# Swapping side chains on a minibinder for replication initiator A

An arginine sits on a loop at one edge of this binding site, offering a long, positively charged side chain to any partner that can reach it. Much of the remaining site is helical, running from polar residues to a patch of alanines. The target is a bacterial replication initiator A N-terminal domain-containing protein, and the design is an 86-residue minibinder.

Target sequence: MTDYMTTTTELPPYFFFPWFLLDMGLTLTAKLAYALLLDRARLSQLNGWTDEAGRVYIIFPIEKIAEMLGKSMTTAKNVLAELEAAGLIERKRQQFSKPNHIYVKLPDGQKFSRP

Starting binder: MSLLERIEDLAERGEDQSKAMQLLDEFYESGDATKEEKERLADHAIDAARRTGSRLAKAIAYHAILDAYDDGDDELAERYNERLAS

The predicted pose of the binder on its target:
């Protein structure tokens, strides 16, 4: 069941989808994945979970990314590769089968303007 | 033209990212790609990325790095990483 939005409707839980993603030459799946990763990074930011340089990171196994997207492991790898190639994430390998840290990156502040 | 050759061609031209990502997905998902074919694709993508700066070629190279780590070949993955960054 659905209902009309009114002036008193409280919005359900949501996450940010930054406007700059619309201008990127990324697949739709990669754009969605970035927004989901950014949302997880915001939790880390709010809780102060950072490396020694103060950079916010997340720990997010590729399998979990695949589950959230409803896609295969191969597609999840493709999406991460796309995002890294675009400079929107950096993955840092940990030793001996530990999950990789993912650093979520953003364009400089001038790119945050609405189109 | 084989699947591998089609991906290499798209990486070289840096065009049609959605199609290239679809073909790359098929290449790895089938499980049919040999080690030699994976290495050939990685070499081509790294070379193309360095020559042209193509994001598509870089994406293919990064996938090869992830796949090499997944296969337990950390030395290969690190060599790819170093070449791509050089």
């Amino acid at each position: 069941m659905t209902d009309y939005m009114t002036t008193t409707t409280e919005l359900p839980p949501y996450f940010f989808f930054p406007w700059f993603l619309l201008d990127m030459g990324l697949t739709l799946t990669a754009k969605l994945a970035y927004a989901l990763l950014l949302d997880r990074a915001r939790l880390s930011q709010l809780n102060g979970w950072t490396d020694e340089a103060g950079r916010v990171y997340i720990i997010f196994p590729i399998e979990k990314i695949a589950e959230m997207l409803g896609k295969s492991m191969t597609t999840a790898k493709n999406v991460l590769a796309e995002l890294e190639a675009a400079g929107l994430i950096e993955r840092k390998r940990q030793q001996f089968s530990k999950p990789n840290h993912i650093y979520v990156k953003l364009p400089d502040g001038q790119k945050f303007s609405r189109p | 033209m084989s699947l591998l050759e089609r991906i290499e061609d798209l990486a070289e031209r840096g065009e049609d990212q959605s199609k290239a990502m679809q073909l790359l997905d098929e290449f790895y998902e089938s499980g049919d790609a040999t080690k030699e074919e994976k290495e050939r694709l990685a070499d081509h993508a790294i070379d193309a990325a360095r020559r042209t700066g193509s994001r598509l070629a870089k994406a293919i190279a990064y996938h090869a790095i992830l796949d090499a780590y997944d296969d337990g070949d950390d030395e290969l993955a690190e060599r790819y990483n170093e070449r791509l960054a050089s």

Every structure and effect described here comes from computational prediction and assessment of the interface, with nothing measured at the bench.

The binder's helix 2 makes mostly polar contacts, helix 4 lies along the target from K77 to A86, and helix 5 reaches that loop arginine, R93. Each mutant is built on the best design so far, called the reference, and compared with it. Swaps always refer to binder residues.

## D25H

As a result of D25H, predicted affinity drops sharply. In the reference, D25 on helix 2 hydrogen bonds to the target's N78 and to both the backbone and side chain of T75. The mutant cannot be placed reliably on the target, perhaps because a bulky, mostly neutral ring is a poor substitute for a compact carboxylate.

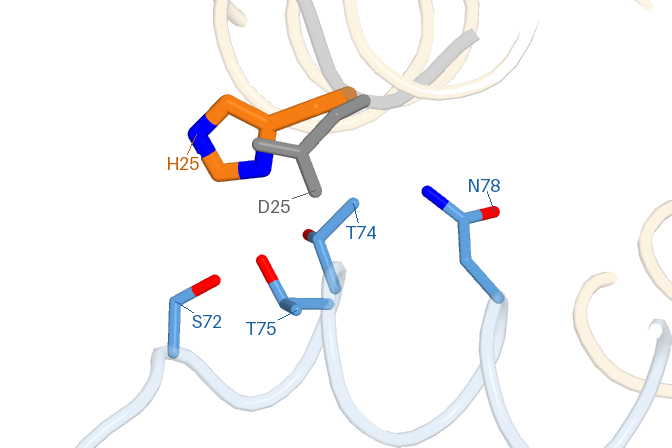
D25H laid onto the reference pose, with the old side chain in gray, the new one in orange and target residues S72, T74, T75 and N78 in blue. In every panel, a dashed line is a polar contact in that particular model; the text goes by what most predictions agree on, which may be fewer bonds.

## R55M+Y62K

Relative to the reference, R55M+Y62K is predicted to make a much poorer binder. Both original residues sit on helix 4 and cover the target's alanine patch, R55 against A85 and A86, and Y62 against A81, E84 and A85. No convincing complex emerges. Lysine may suit those methyl groups badly, but either swap could be responsible.

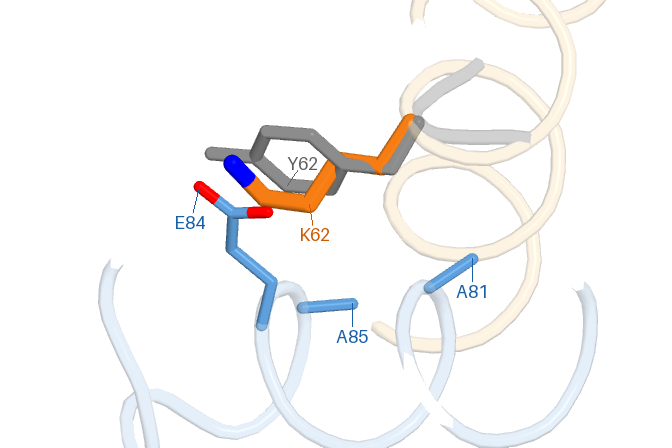
Y62K overlaid on the reference pose beside target residues A81, E84 and A85.

## D74V

Once D74V is introduced, the modelled interaction weakens greatly. D74, on helix 5, forms a salt bridge with the target's R93. Valine has no charge to offer and is less comfortable in a helix than most nonpolar residues, which may explain why the binder's position becomes uncertain.

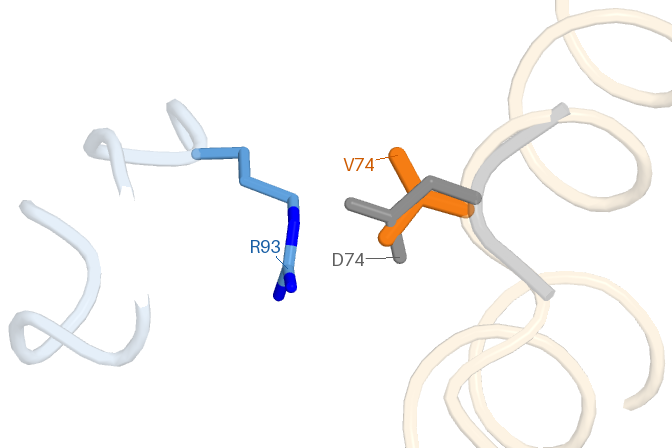
D74V superimposed on the reference pose near the target's R93.

## D70E

With D70E, expected affinity falls steeply. D70 on helix 4 pairs with the target's K77. Glutamate keeps the charge and adds just one methylene, yet the mutant finds no dependable binding position. This suggests that the placement of the charge matters here.

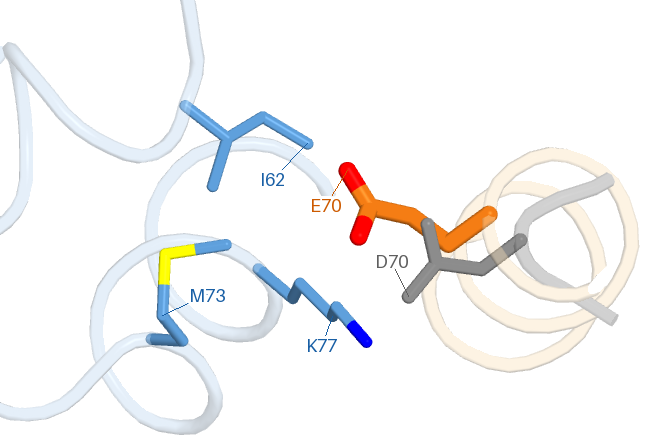
D70E with target residues I62, M73 and K77.

## Y62A

Compared with the reference, Y62A gives a far poorer predicted binder. The tyrosine ring rests on the target's A81, E84 and A85, and cutting it back to a methyl group leaves the complex poorly defined. Alanine is probably too small to cover a surface whose own side chains are mostly short.

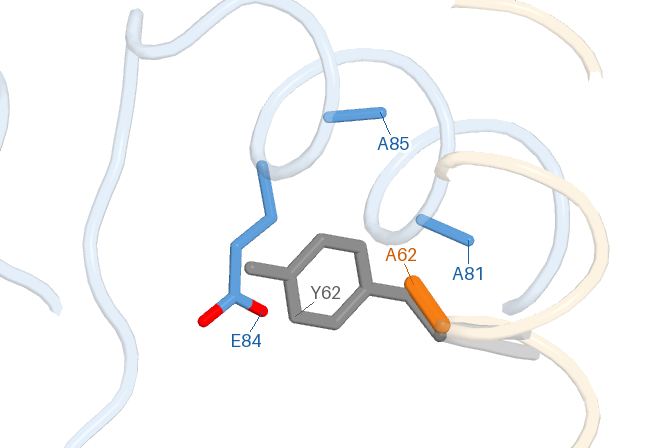
Y62A laid onto the reference pose opposite target residues A81, E84 and A85.

## R55K

Once R55K is in place, the computed interaction is much weaker. R55 leans on the target's A85 and A86 without forming a salt bridge. Lysine preserves the charge and much of the length, but no trustworthy arrangement results. The contacts do not explain so large a loss.

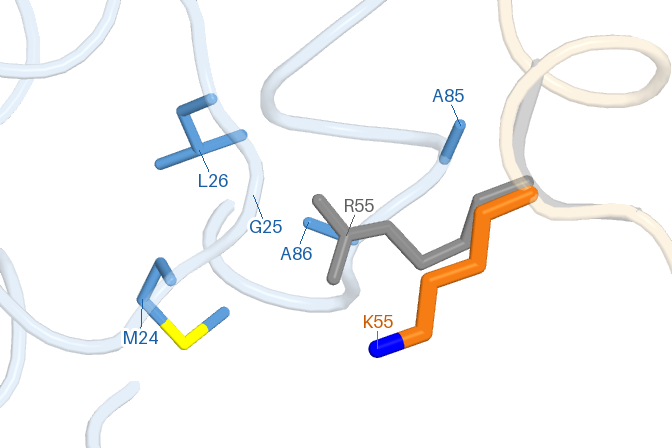
R55K overlaid on the reference pose, with target residues M24, G25, L26, A85 and A86.

## D25A

As a result of D25A, predicted affinity plunges. Alanine's side chain cannot hydrogen bond to the target's T75 or N78, and the binder has no clear seat. Since a larger and a smaller replacement both fare badly, the aspartate's polar contacts look like the important feature.

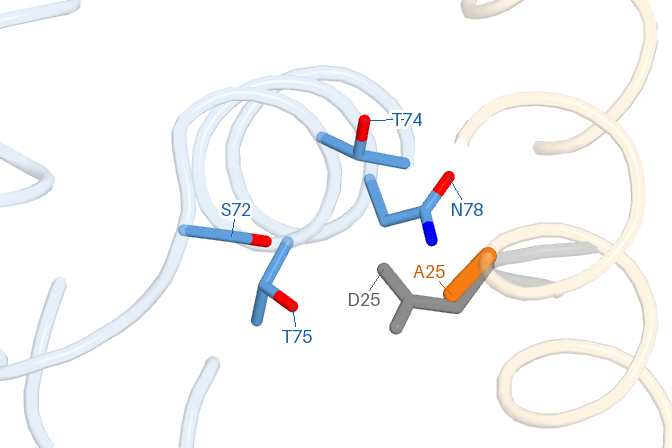
D25A superimposed on the reference pose by target residues S72, T74, T75 and N78.

## A59K+H63N

Against the reference, A59K+H63N is expected to bind far less well. On helix 4, A59 sits against the target's E82, while H63 touches K77 and hydrogen bonds to N78. Lysine near glutamate sounds attractive, but the mutant has no reliable fit. There may be too little room at 59, or asparagine may fall short at 63; the pair cannot separate these ideas.

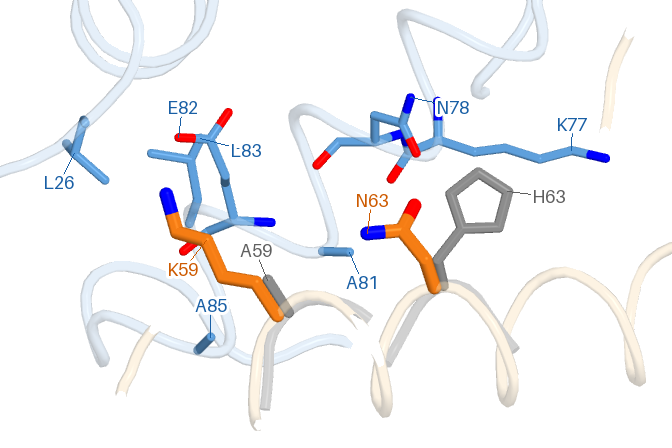
A59K+H63N laid onto the reference pose, with target residues including K77, N78, A81 and E82.

## D74P

Introducing D74P severely weakens the modelled interaction. The carboxylate that pairs with the target's R93 is gone, and the docking is again uncertain. Proline may also distort helix 5, though the lost charge is the simplest explanation shared with D74V.

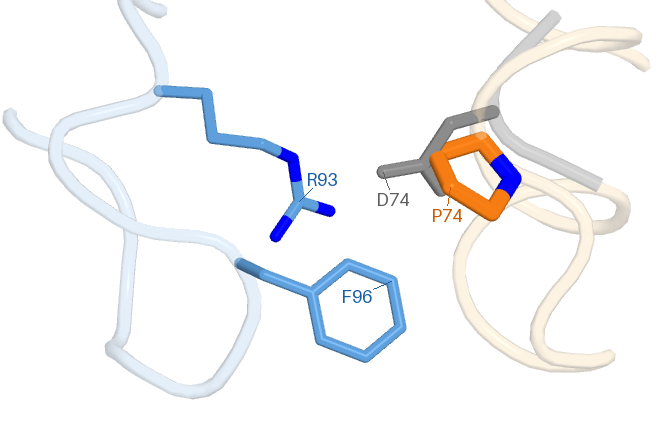
D74P with target residues R93 and F96.

## Q17E+H63F

Following Q17E+H63F, computed affinity decreases sharply. Q17 on helix 2 hydrogen bonds to the target's E82 and G25 backbone, and H63 to its N78. Neither new side chain normally donates a hydrogen bond, and glutamate could repel E82. With both swaps made together and no credible complex to inspect, the blame stays unassigned.

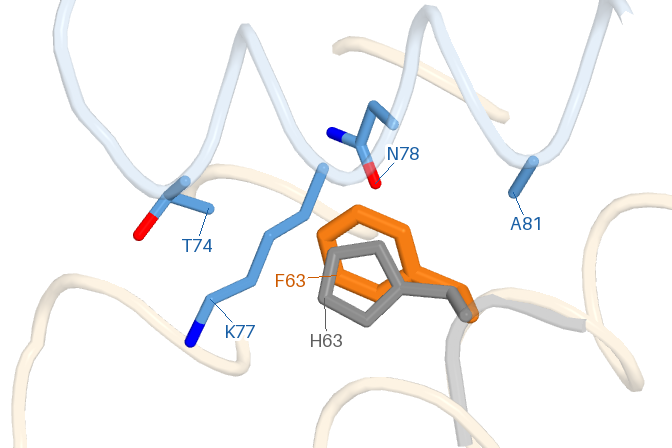
H63F overlaid on the reference pose among target residues T74, K77, N78 and A81.

## E29D+R55P

Relative to the reference, E29D+R55P makes a much worse binder in the prediction. E29 on helix 2 hydrogen bonds to the target's S72 and T74, while R55 covers A85 and A86. The mutant's placement is unresolved. Aspartate may not reach its partners, proline may disturb helix 4, or both.

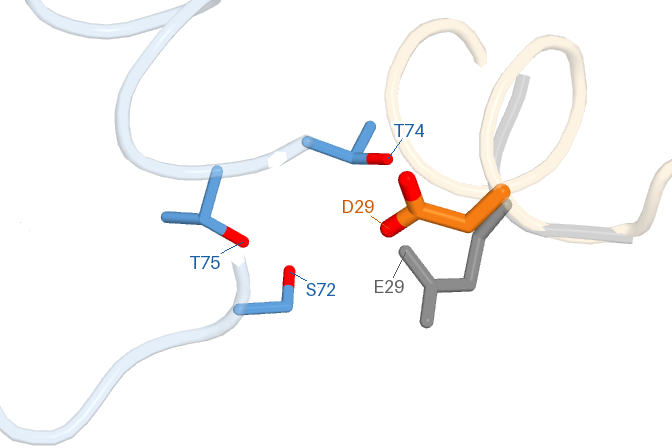
E29D laid onto the reference pose near target residues S72, T74 and T75.

## Y62V

Once Y62V is introduced, the predicted interaction strengthens. Valine keeps tyrosine's contacts with the target's A81 and E84 but lets go of A85. Elsewhere, the binder's D25 and H63 now press against the target's T74. A compact, branched side chain plausibly lets the helices settle together while supplying bulk that alanine lacks. This mutant becomes the reference.

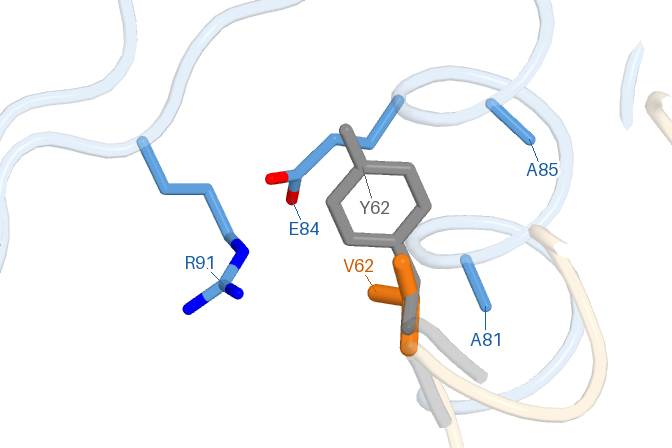
Y62V with target residues A81, E84, A85 and R91.

## R55L+Y69D

As a result of R55L+Y69D, predicted affinity rises substantially. Y69 on helix 4 rested against the target's R93, and aspartate turns that contact into a salt bridge. R55 lay against the target's A86, whereas leucine only grazes A85 and A86. The binder's M21 and A59 also gain contact with the target's N78 and E82 respectively, while Q17 loses its hydrogen bond to the G25 backbone.

The new charge pair is an appealing explanation, but neither swap is tested alone. Both carry forward into the new reference.

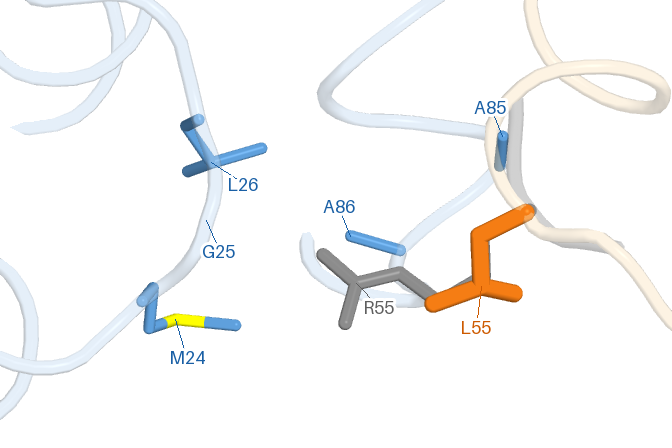
R55L with target residues M24, G25, L26, A85 and A86.

## K58L

Next to this reference, K58L is a far poorer predicted binder. Lysine at this helix 4 position lies against the target's A85, and so does leucine. The contacts leave the loss unexplained, and K58 stays.

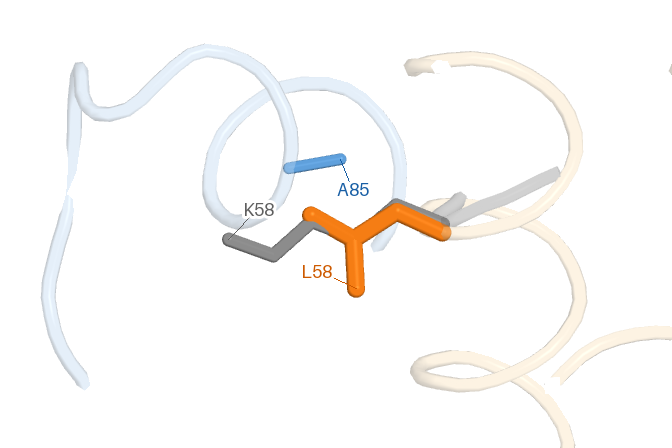
K58L beside the target's A85.

## D69F+D70E

With D69F+D70E in place, the modelled interaction weakens drastically. In the reference, D69 and D70 form salt bridges with the target's R93 and K77 respectively; the mutant has no well-supported orientation. Phenylalanine removes a charge, but D70E was already damaging alone in the starting design, so the cost of D69F is unknown.

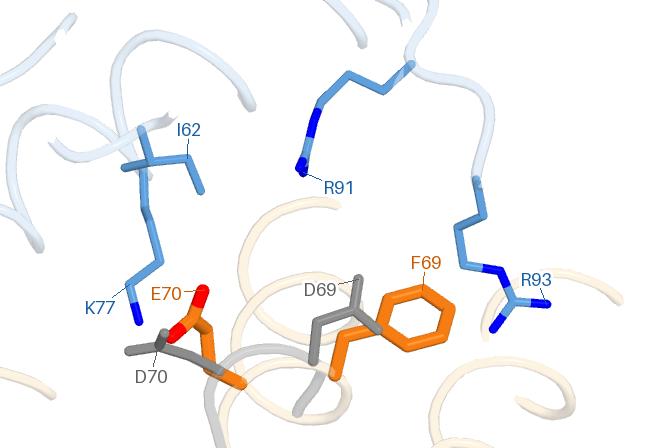
D69F+D70E with target residues I62, K77, R91 and R93.

## L24V+L66K

After L24V+L66K, expected affinity is far lower. L24 on helix 2 only brushes the target's T74 and N78, while L66 on helix 4 nestles against K77 and R91. The mutant cannot be positioned with confidence. Lysine beside those positive side chains would plausibly be repelled, although valine could also unsettle helix 2.

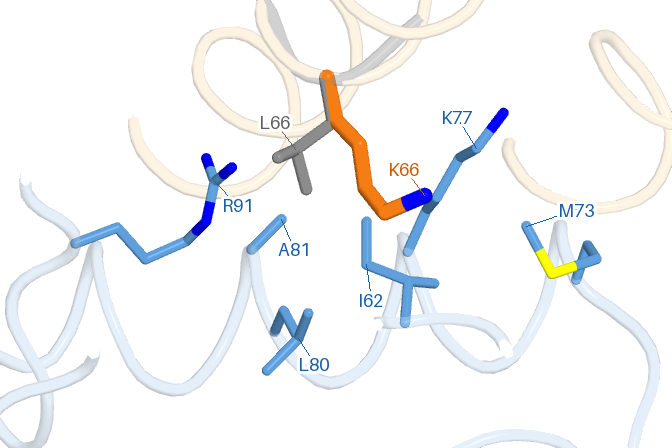
L66K superimposed on the reference pose, with target residues including K77, L80, A81 and R91.

## H63R

Relative to the reference, H63R is predicted to make a better binder. Histidine touched the target's T74, K77 and N78, hydrogen bonding to both the side chain and backbone of N78. Arginine gives up T74 and the backbone bond, keeps the rest and extends to A81.

Nearby, the binder's L24 settles against N78 and V62 against A85, while M21 loses its contacts with N78 and D25 its packing against T74. Arginine may succeed by combining reach with hydrogen bond donation. The swap is kept.

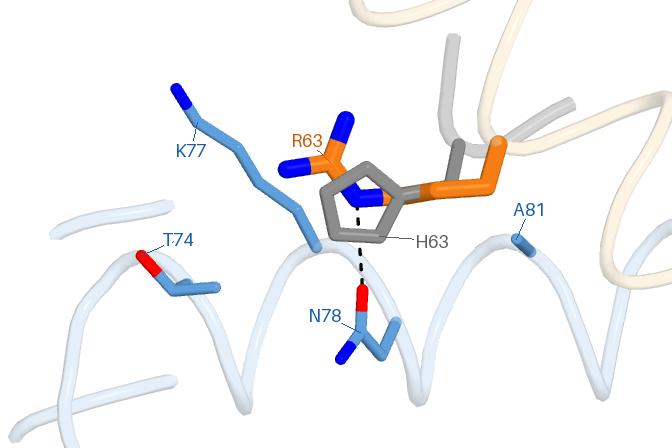
H63R with target residues T74, K77, N78 and A81.

## R55L+Y62V+H63R+Y69D

The best design overall carries these four swaps. It is predicted to bind far better than the starting design, and its interface is modelled with confidence.

Final binder: MSLLERIEDLAERGEDQSKAMQLLDEFYESGDATKEEKERLADHAIDAARRTGSLLAKAIAVRAILDADDDGDDELAERYNERLAS

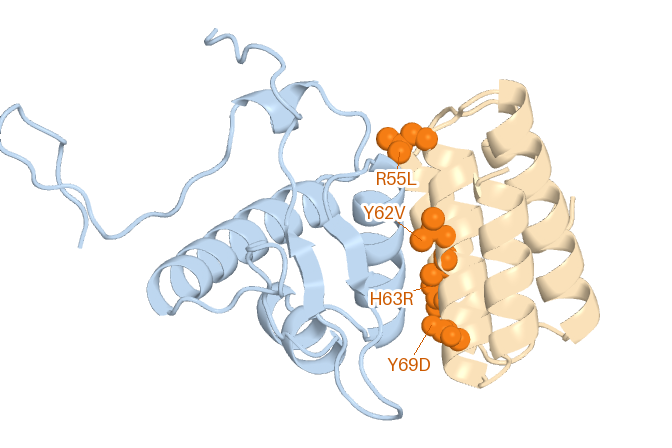
The whole final complex, with the target in pale blue, the binder in pale orange and the side chains that differ from the start as orange spheres.

## What this target wants

The predictions favor acidic side chains facing the target's positive edge: aspartates at binder positions 69 and 74 for R93, and at 70 for K77. Beside them, the best design keeps an uncharged leucine at 66. The support for D69 is shared with L55, which arrives alongside it but makes little contact.

Along the target's helix, they favor a compact hydrophobic residue at binder position 62, where valine beats both tyrosine and alanine, and a long hydrogen bond donor, arginine, at 63. The binder's K58 and small A59 remain against the target's A85 and E82. On helix 2, D25 is the best-supported polar anchor, bonding to the target's T75. Q17 bonds to the target's G25 and E82 in the final model and E29 to its T74, though neither is swapped alone, and M21 and L24 add nonpolar packing.

The predictions argue against removing the binder's carboxylates at 25 or 74, shrinking 62 to alanine, or putting leucine at 58. Prolines in the helices and lysines at 59, 62 or 66 also look risky, although their effects are mixed with other changes. Even conservative swaps deserve caution: D70E and R55K both preserve charge, and both sharply reduce predicted binding.